Scientist: The target is a bacterial YueH-like family protein: MKIKQLCHNSLRMNVYFYQNVDKEVMMIAIPDIYWSVELPIEMSKDEIHEELLMQFFNFYTENEADALARDICELIATN

The starting binder is a nanobody, numbered sequentially rather than by an antibody scheme: QVQLQESGGGLVQPGGSLRLSCAASGTSDLGYNAGWYRQAPGKERELVASIIFGDDPGYAESVEGRFTISRDNVKNTLYLQMNSLKPEDTAMYYCRDFLENSWGQGTQVTVSS

Predicted starting complex, target first:
Amino acid sequence: MKIKQLCHNSLRMNVYFYQNVDKEVMMIAIPDIYWSVELPIEMSKDEIHEELLMQFFNFYTENEADALARDICELIATN
Amino acid sequence: QVQLQESGGGLVQPGGSLRLSCAASGTSDLGYNAGWYRQAPGKERELVASIIFGDDPGYAESVEGRFTISRDNVKNTLYLQMNSLKPEDTAMYYCRDFLENSWGQGTQVTVSS
């Protein structure tokens, strides 16, 4: 399990990352906004971004959803 | 696009050890989500070890405690240290960069007395 920090709209949040290799899935959770998702572990960066964007459209404006999805993808793609 | 090349496979006796390497090259570094799959004859390919976010390792239950995945960012290389090998570990082993969806060509591991 990995925890990374994210600042979005001046809100500092913990982003939790979990993997289950036998099921070939990963989980991303942000308790501060009561949200989580389970995704195939083999998803590409673009597929992850698209799925996060779709999830966040349920809660946020288009601009906010896109910004949060991009920030999470950056956490995944960088150290 | 990243290109992947595995090495380090071979023939080993039960209880032995091997270290697999997956060297990444091309215009991009190895992605921070990557893993090792294996495929035995007549079986489906299965994920046995993965590292996510550059340094968070995970393992299939069948190899946990025996295999160790790691990466070297300077060498742009993913490793699989395999200890206490069993005949059931005999397979072609493949490296995969999940974020780029790139595969290596595989390296054969054979565990036999």

Where do they meet?

Colleague: Every structure and binding outcome here is computed, and none is measured. The binder's CDR2 lies against target strand residues K2, F17 and Q19, and reaches I76. Framework L47 touches target V21, E24 and I41, CDR3 meets I41 and E42, and CDR1 rests on the target's C-terminal end.

Scientist: Take the binder mutant with I to N at position 52 and D to Q at position 56.

Colleague: It underperforms the start in silico. I52 packs against target Q19 and I41, whereas polar N52 only grazes the surface. Q56 loses the aspartate's hydrogen bond to the target M1 backbone, and the pose shifts. Either loss could matter.

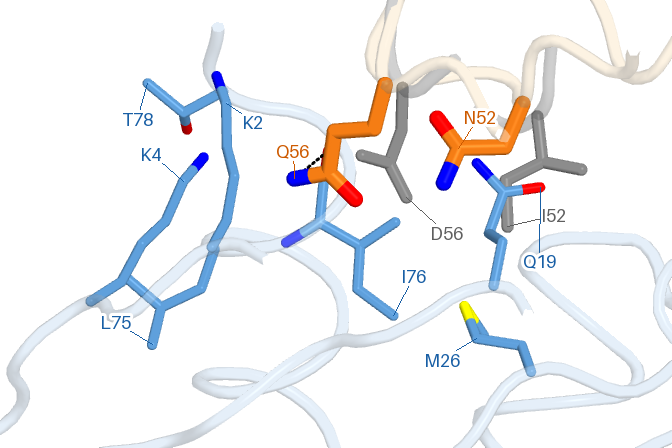
I to N at 52 and D to Q at 56 near target K2, Q19 and M26, with the old binder overlaid on the new pose (old side chains gray, new orange, target blue). Throughout, dashed lines are the polar contacts of just the one model drawn; the text follows the consensus of the predictions, so the two can differ.

Scientist: What about Y to P at position 32, with L to K at position 99?

Colleague: That pair is predicted to be harmful. P32 keeps the tyrosine's contacts with target A77 and T78 but drops N79. L99 brushes target residues 43 to 45, while K99 finds no stable partner, perhaps because target K45 repels it.

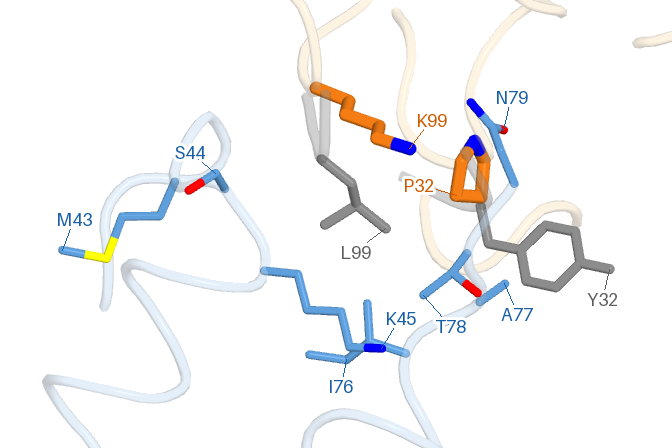
Y to P at 32 and L to K at 99, with target K45, A77 and T78.

Scientist: And R to Y at position 96, plus F to Y at position 98?

Colleague: Predicted to be harmless, with no gain, so the start remains the current lead. Y96 gives up the arginine's contact with target E42, while Y98 covers I41 and E42 as phenylalanine does.

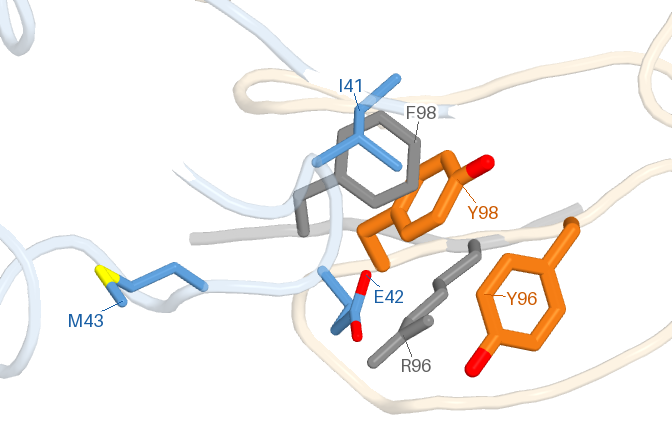
R to Y at 96 and F to Y at 98, beside target I41 and E42.

Scientist: Suppose we swap Y to H at position 32 and N to D at position 33.

Colleague: The model sees little difference. H32 lets go of the target's tail, residue 33 stays peripheral, and binder G54 gains a backbone hydrogen bond with target I76. The tyrosine's packing looks replaceable.

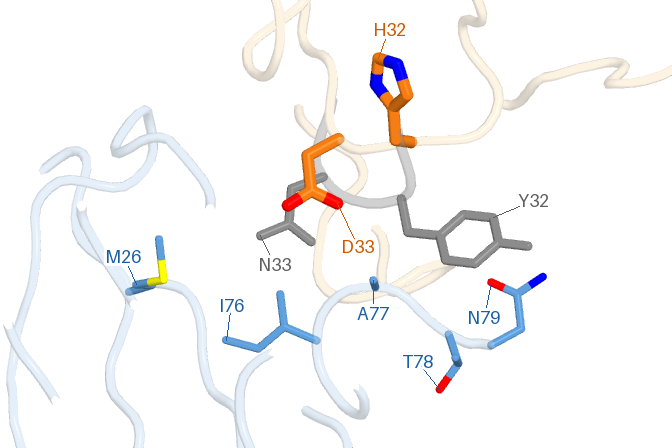
Y to H at 32 and N to D at 33, near target I76 to N79.

Scientist: How does Y to D at position 32 fare with F to W at position 53?

Colleague: It is less likely to bind, by the model. D32 loses the tail, and W53 keeps the phenylalanine's contacts with target K2, F17 and I76. Since H32 also loses the tail, the added charge or the larger ring may be responsible.

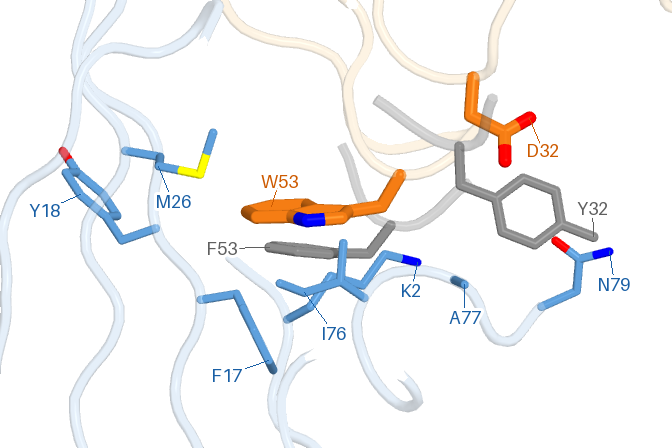
Y to D at 32 and F to W at 53, with target K2, F17, I76 and A77.

Scientist: What of Y to S at position 32 and P to L at position 57?

Colleague: This mutant outperforms the start in silico and becomes the current lead. Where tyrosine lies across the tail, serine hydrogen-bonds to the target I76 backbone and still touches A77. Binder L99 gains a backbone hydrogen bond with target K45 and packs against A77, suggesting a closer fit. Residue 57 only skims target Q19 either way, though it may affect loop shape.

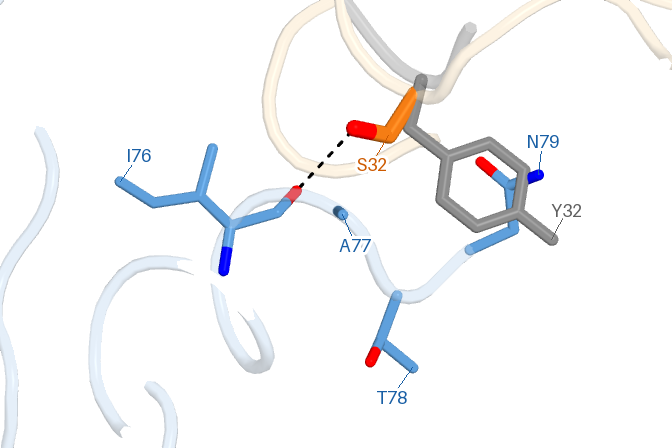
Y to S at 32, beside target I76 and A77.

Scientist: From there, S to T at position 50 and Y to V at position 59?

Colleague: Predicted to be harmless but no better, so neither is kept. Threonine preserves serine's hydrogen bond to target Q19 and adds contact with I41. Residue 59 hardly reaches target V21 in either form.

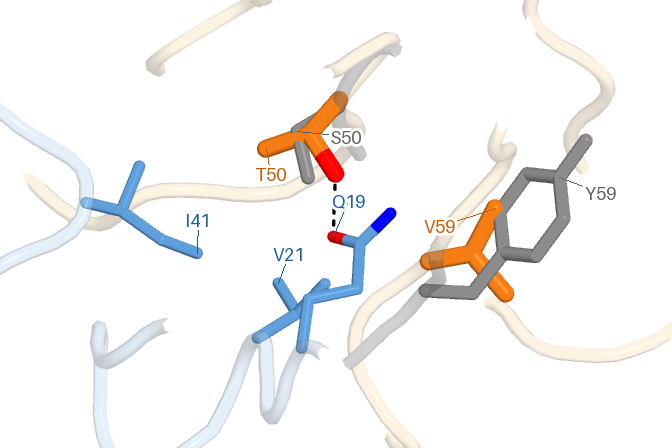
S to T at 50 and Y to V at 59, with target Q19, V21 and I41.

Scientist: Consider G to D at position 31 and D to R at position 56.

Colleague: Much less likely to bind, by the model. Residue 31 stays marginal. R56 keeps its backbone bond to target Q19 but loses the aspartate's other hydrogen bonds, to Q19 and the M1 backbone. A positive charge beside target K2 probably adds to the cost.

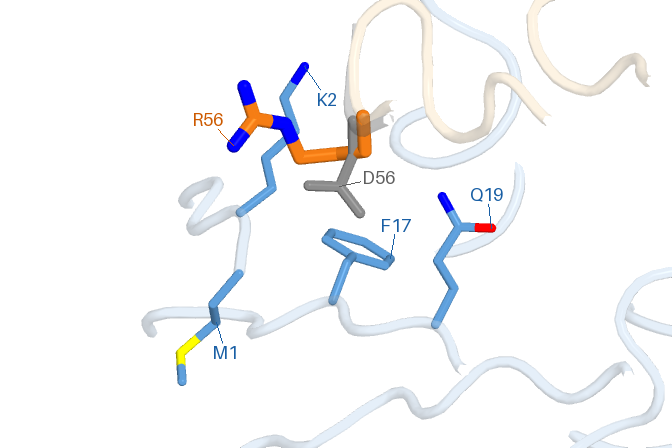
D to R at 56, near target M1, K2 and Q19.

Scientist: How about Y to W at position 59 with L to Q at position 99?

Colleague: It underperforms in silico. W59 remains at the fringe, near target V21. Q99 loses leucine's packing on target K45 and A77 and its backbone bond to K45, the likelier cause.

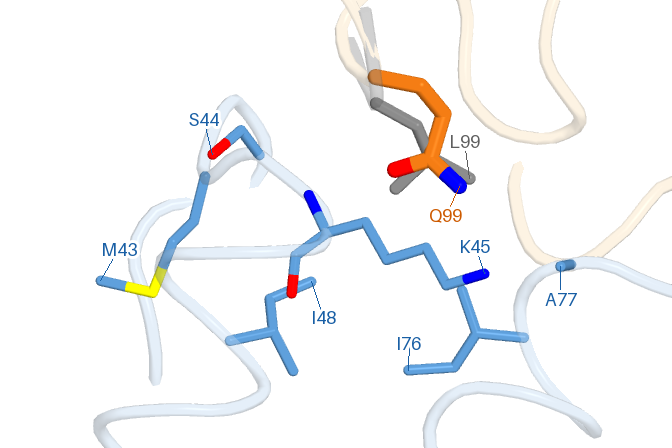
L to Q at 99, with target K45, I76 and A77.

Scientist: And S to L at position 50 with Y to F at position 59?

Colleague: Those are predicted to be very harmful. F59 changes little, but L50 trades the hydrogen bond to target Q19 for packing on Q19, V21 and I41, and binder S32 loses its hold on I76. Extra bulk seems a poor substitute for the hydroxyl.

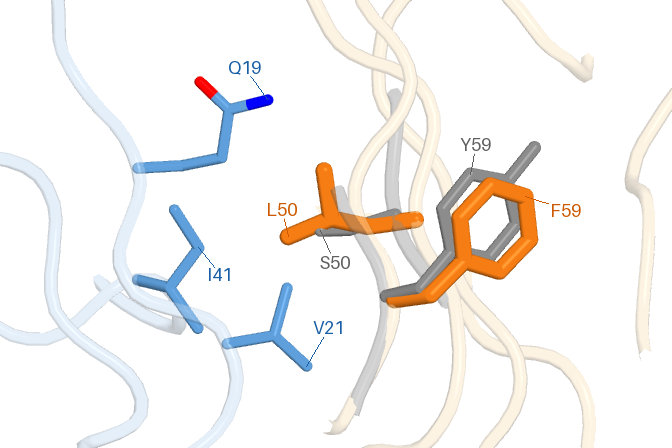
S to L at 50 and Y to F at 59, near target Q19, V21 and I41.

Scientist: What happens with D to S at position 29 and I to L at position 52?

Colleague: The pair is predicted to be helpful, and both swaps enter the current lead. Residue 29 has no lasting target contact in either form. L52 retains target Q19 and I41 but leaves M26, while binder L99 adds packing on I76. These small changes don't clearly explain the gain.

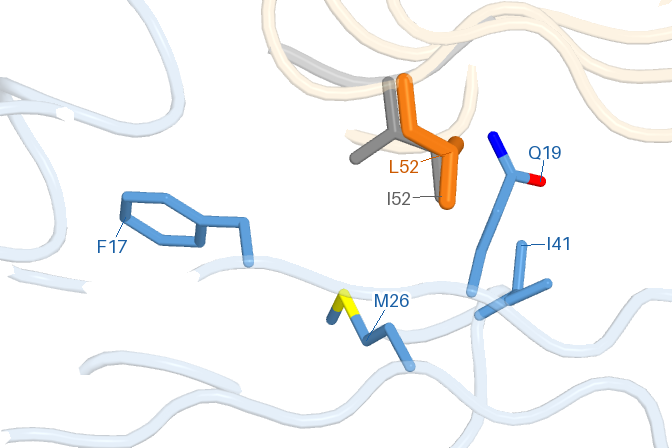
I to L at 52, among target Q19, M26 and I41.

Scientist: Then L to V at position 52 and L to V at position 99?

Colleague: Less likely to bind, by the model. V52 still meets target Q19 and I41, but V99 loses K45, I76 and A77, and binder S32 loses its bond to I76. Valine may be too short at 99.

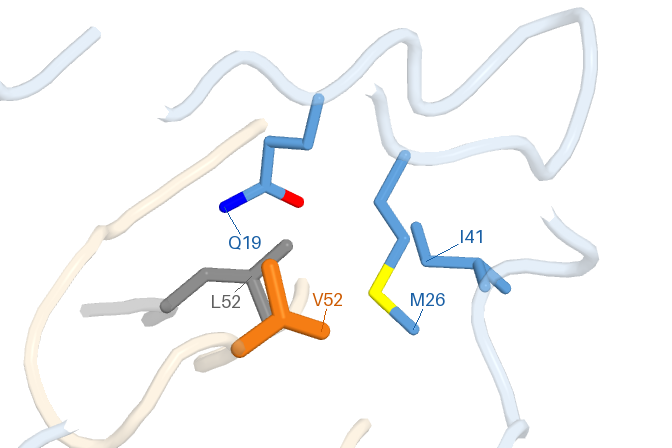
L to V at 52, with target Q19, M26 and I41.

Scientist: What about L to N at position 52, with F to Y at position 98?

Colleague: It underperforms badly in silico. N52 gains a hydrogen bond to target Q19 but abandons I41, and binder S32 again releases I76. Y98 keeps its contacts and is tolerated in the earlier pairing, so suspicion falls on losing nonpolar packing at 52.

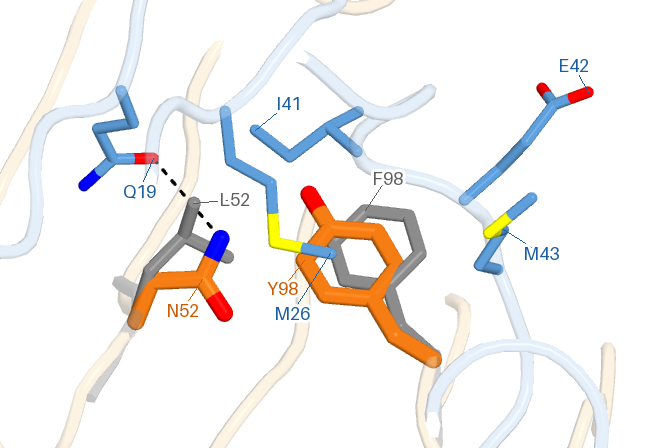
L to N at 52 and F to Y at 98, near target Q19, I41 and E42.

Scientist: Take A to L at position 34 and D to S at position 55.

Colleague: More likely to bind, by the model, making this the current lead. S55 replaces a salt bridge to target K2 with a hydrogen bond, and binder D56 regains packing on K2. That lysine apparently doesn't need two neighbouring acids. Residue 34 stays off the target, so any contribution is probably indirect.

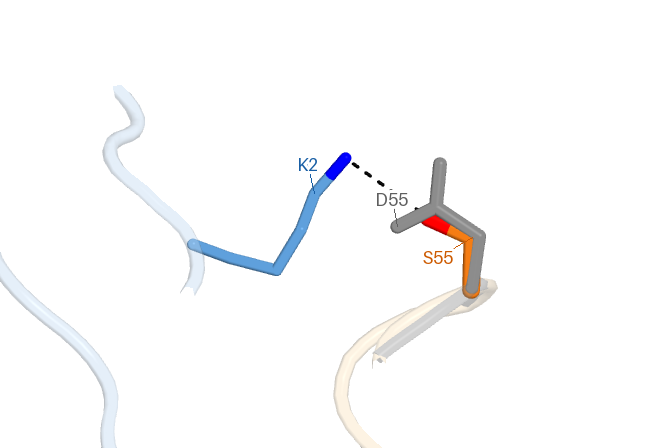
D to S at 55, beside target K2.

Scientist: How do G to Y at position 54 and L to Y at position 99 compare?

Colleague: They are predicted to be strongly harmful. Y54 adds packing on target T78 and N79, but Y99 loses A77 and the backbone bond to K45. Binder F53 also loses a backbone bond to target K4. Either ring might distort its loop.

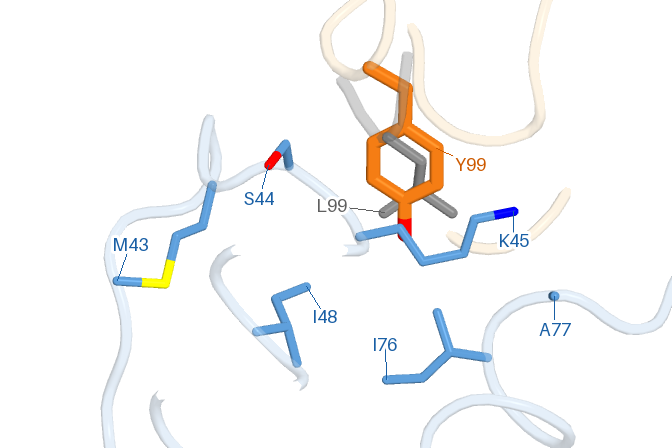
L to Y at 99, with target K45, I76 and A77.

Scientist: And S to G at position 50 with L to G at position 99?

Colleague: That mutant underperforms by a wide margin in silico. G50 has no hydroxyl for target Q19, and G99 loses all of leucine's contacts. Two likely anchors vanish together, so their costs can't be separated.

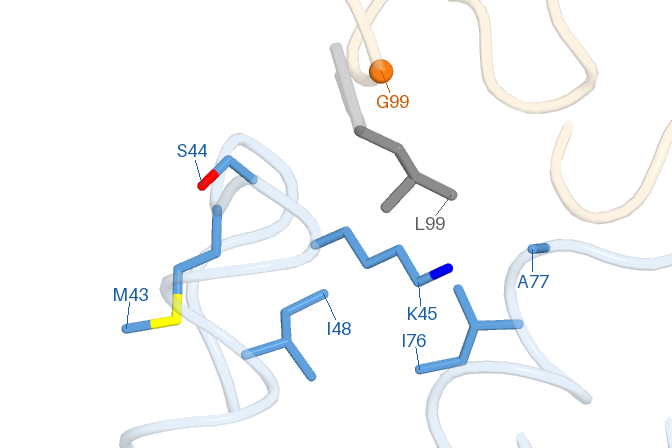
L to G at 99, near target K45, I76 and A77.

Scientist: What of F to M at position 53 and G to F at position 58?

Colleague: Far less likely to bind, by the model. M53 keeps target K2, F17 and I76 but loses Y18, M26 and the backbone bond to K4. F58 presses on target V21, which glycine only brushes, and may displace binder L47, which loses V21 and E24.

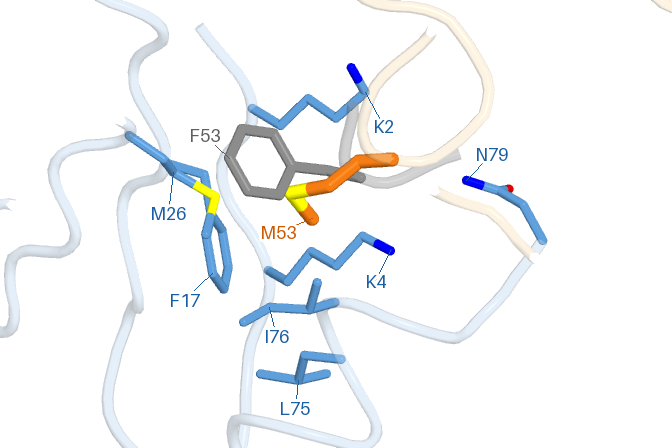
F to M at 53, with target K2, K4, F17, M26 and I76.

Scientist: Which design comes out best overall?

Colleague: The current lead, carrying S29, S32, L34, L52, S55 and L57. It far outperforms the start in silico, with a confidently predicted interface: QVQLQESGGGLVQPGGSLRLSCAASGTSSLGSNLGWYRQAPGKERELVASILFGSDLGYAESVEGRFTISRDNVKNTLYLQMNSLKPEDTAMYYCRDFLENSWGQGTQVTVSS

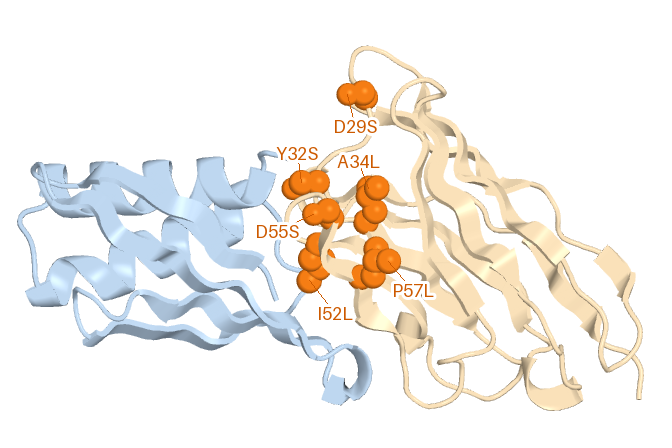
The final complex, target pale blue and binder pale orange, with side chains that differ from the start as orange spheres.

Scientist: So what does this target want from a binder?

Colleague: The swaps come in pairs, so individual roles are inferred. The predictions favor nonpolar packing by binder F53 on target F17, M26 and I76, by L52 on Q19 and I41, and by L99 on K45, I76 and A77. L47 and an aromatic residue at 98 also cover target I41.

Around these they favor short polar side chains: serine at 32 for the target I76 backbone, serine or threonine at 50 for Q19, serine at 55 for K2, and aspartate at 56 for M1 and Q19. They argue against asparagine at 52, glutamine or arginine at 56, losing the hydroxyl at 50, and replacing F53 or L99. Large rings at binder glycines 54 and 58 also look risky, even though they add contact.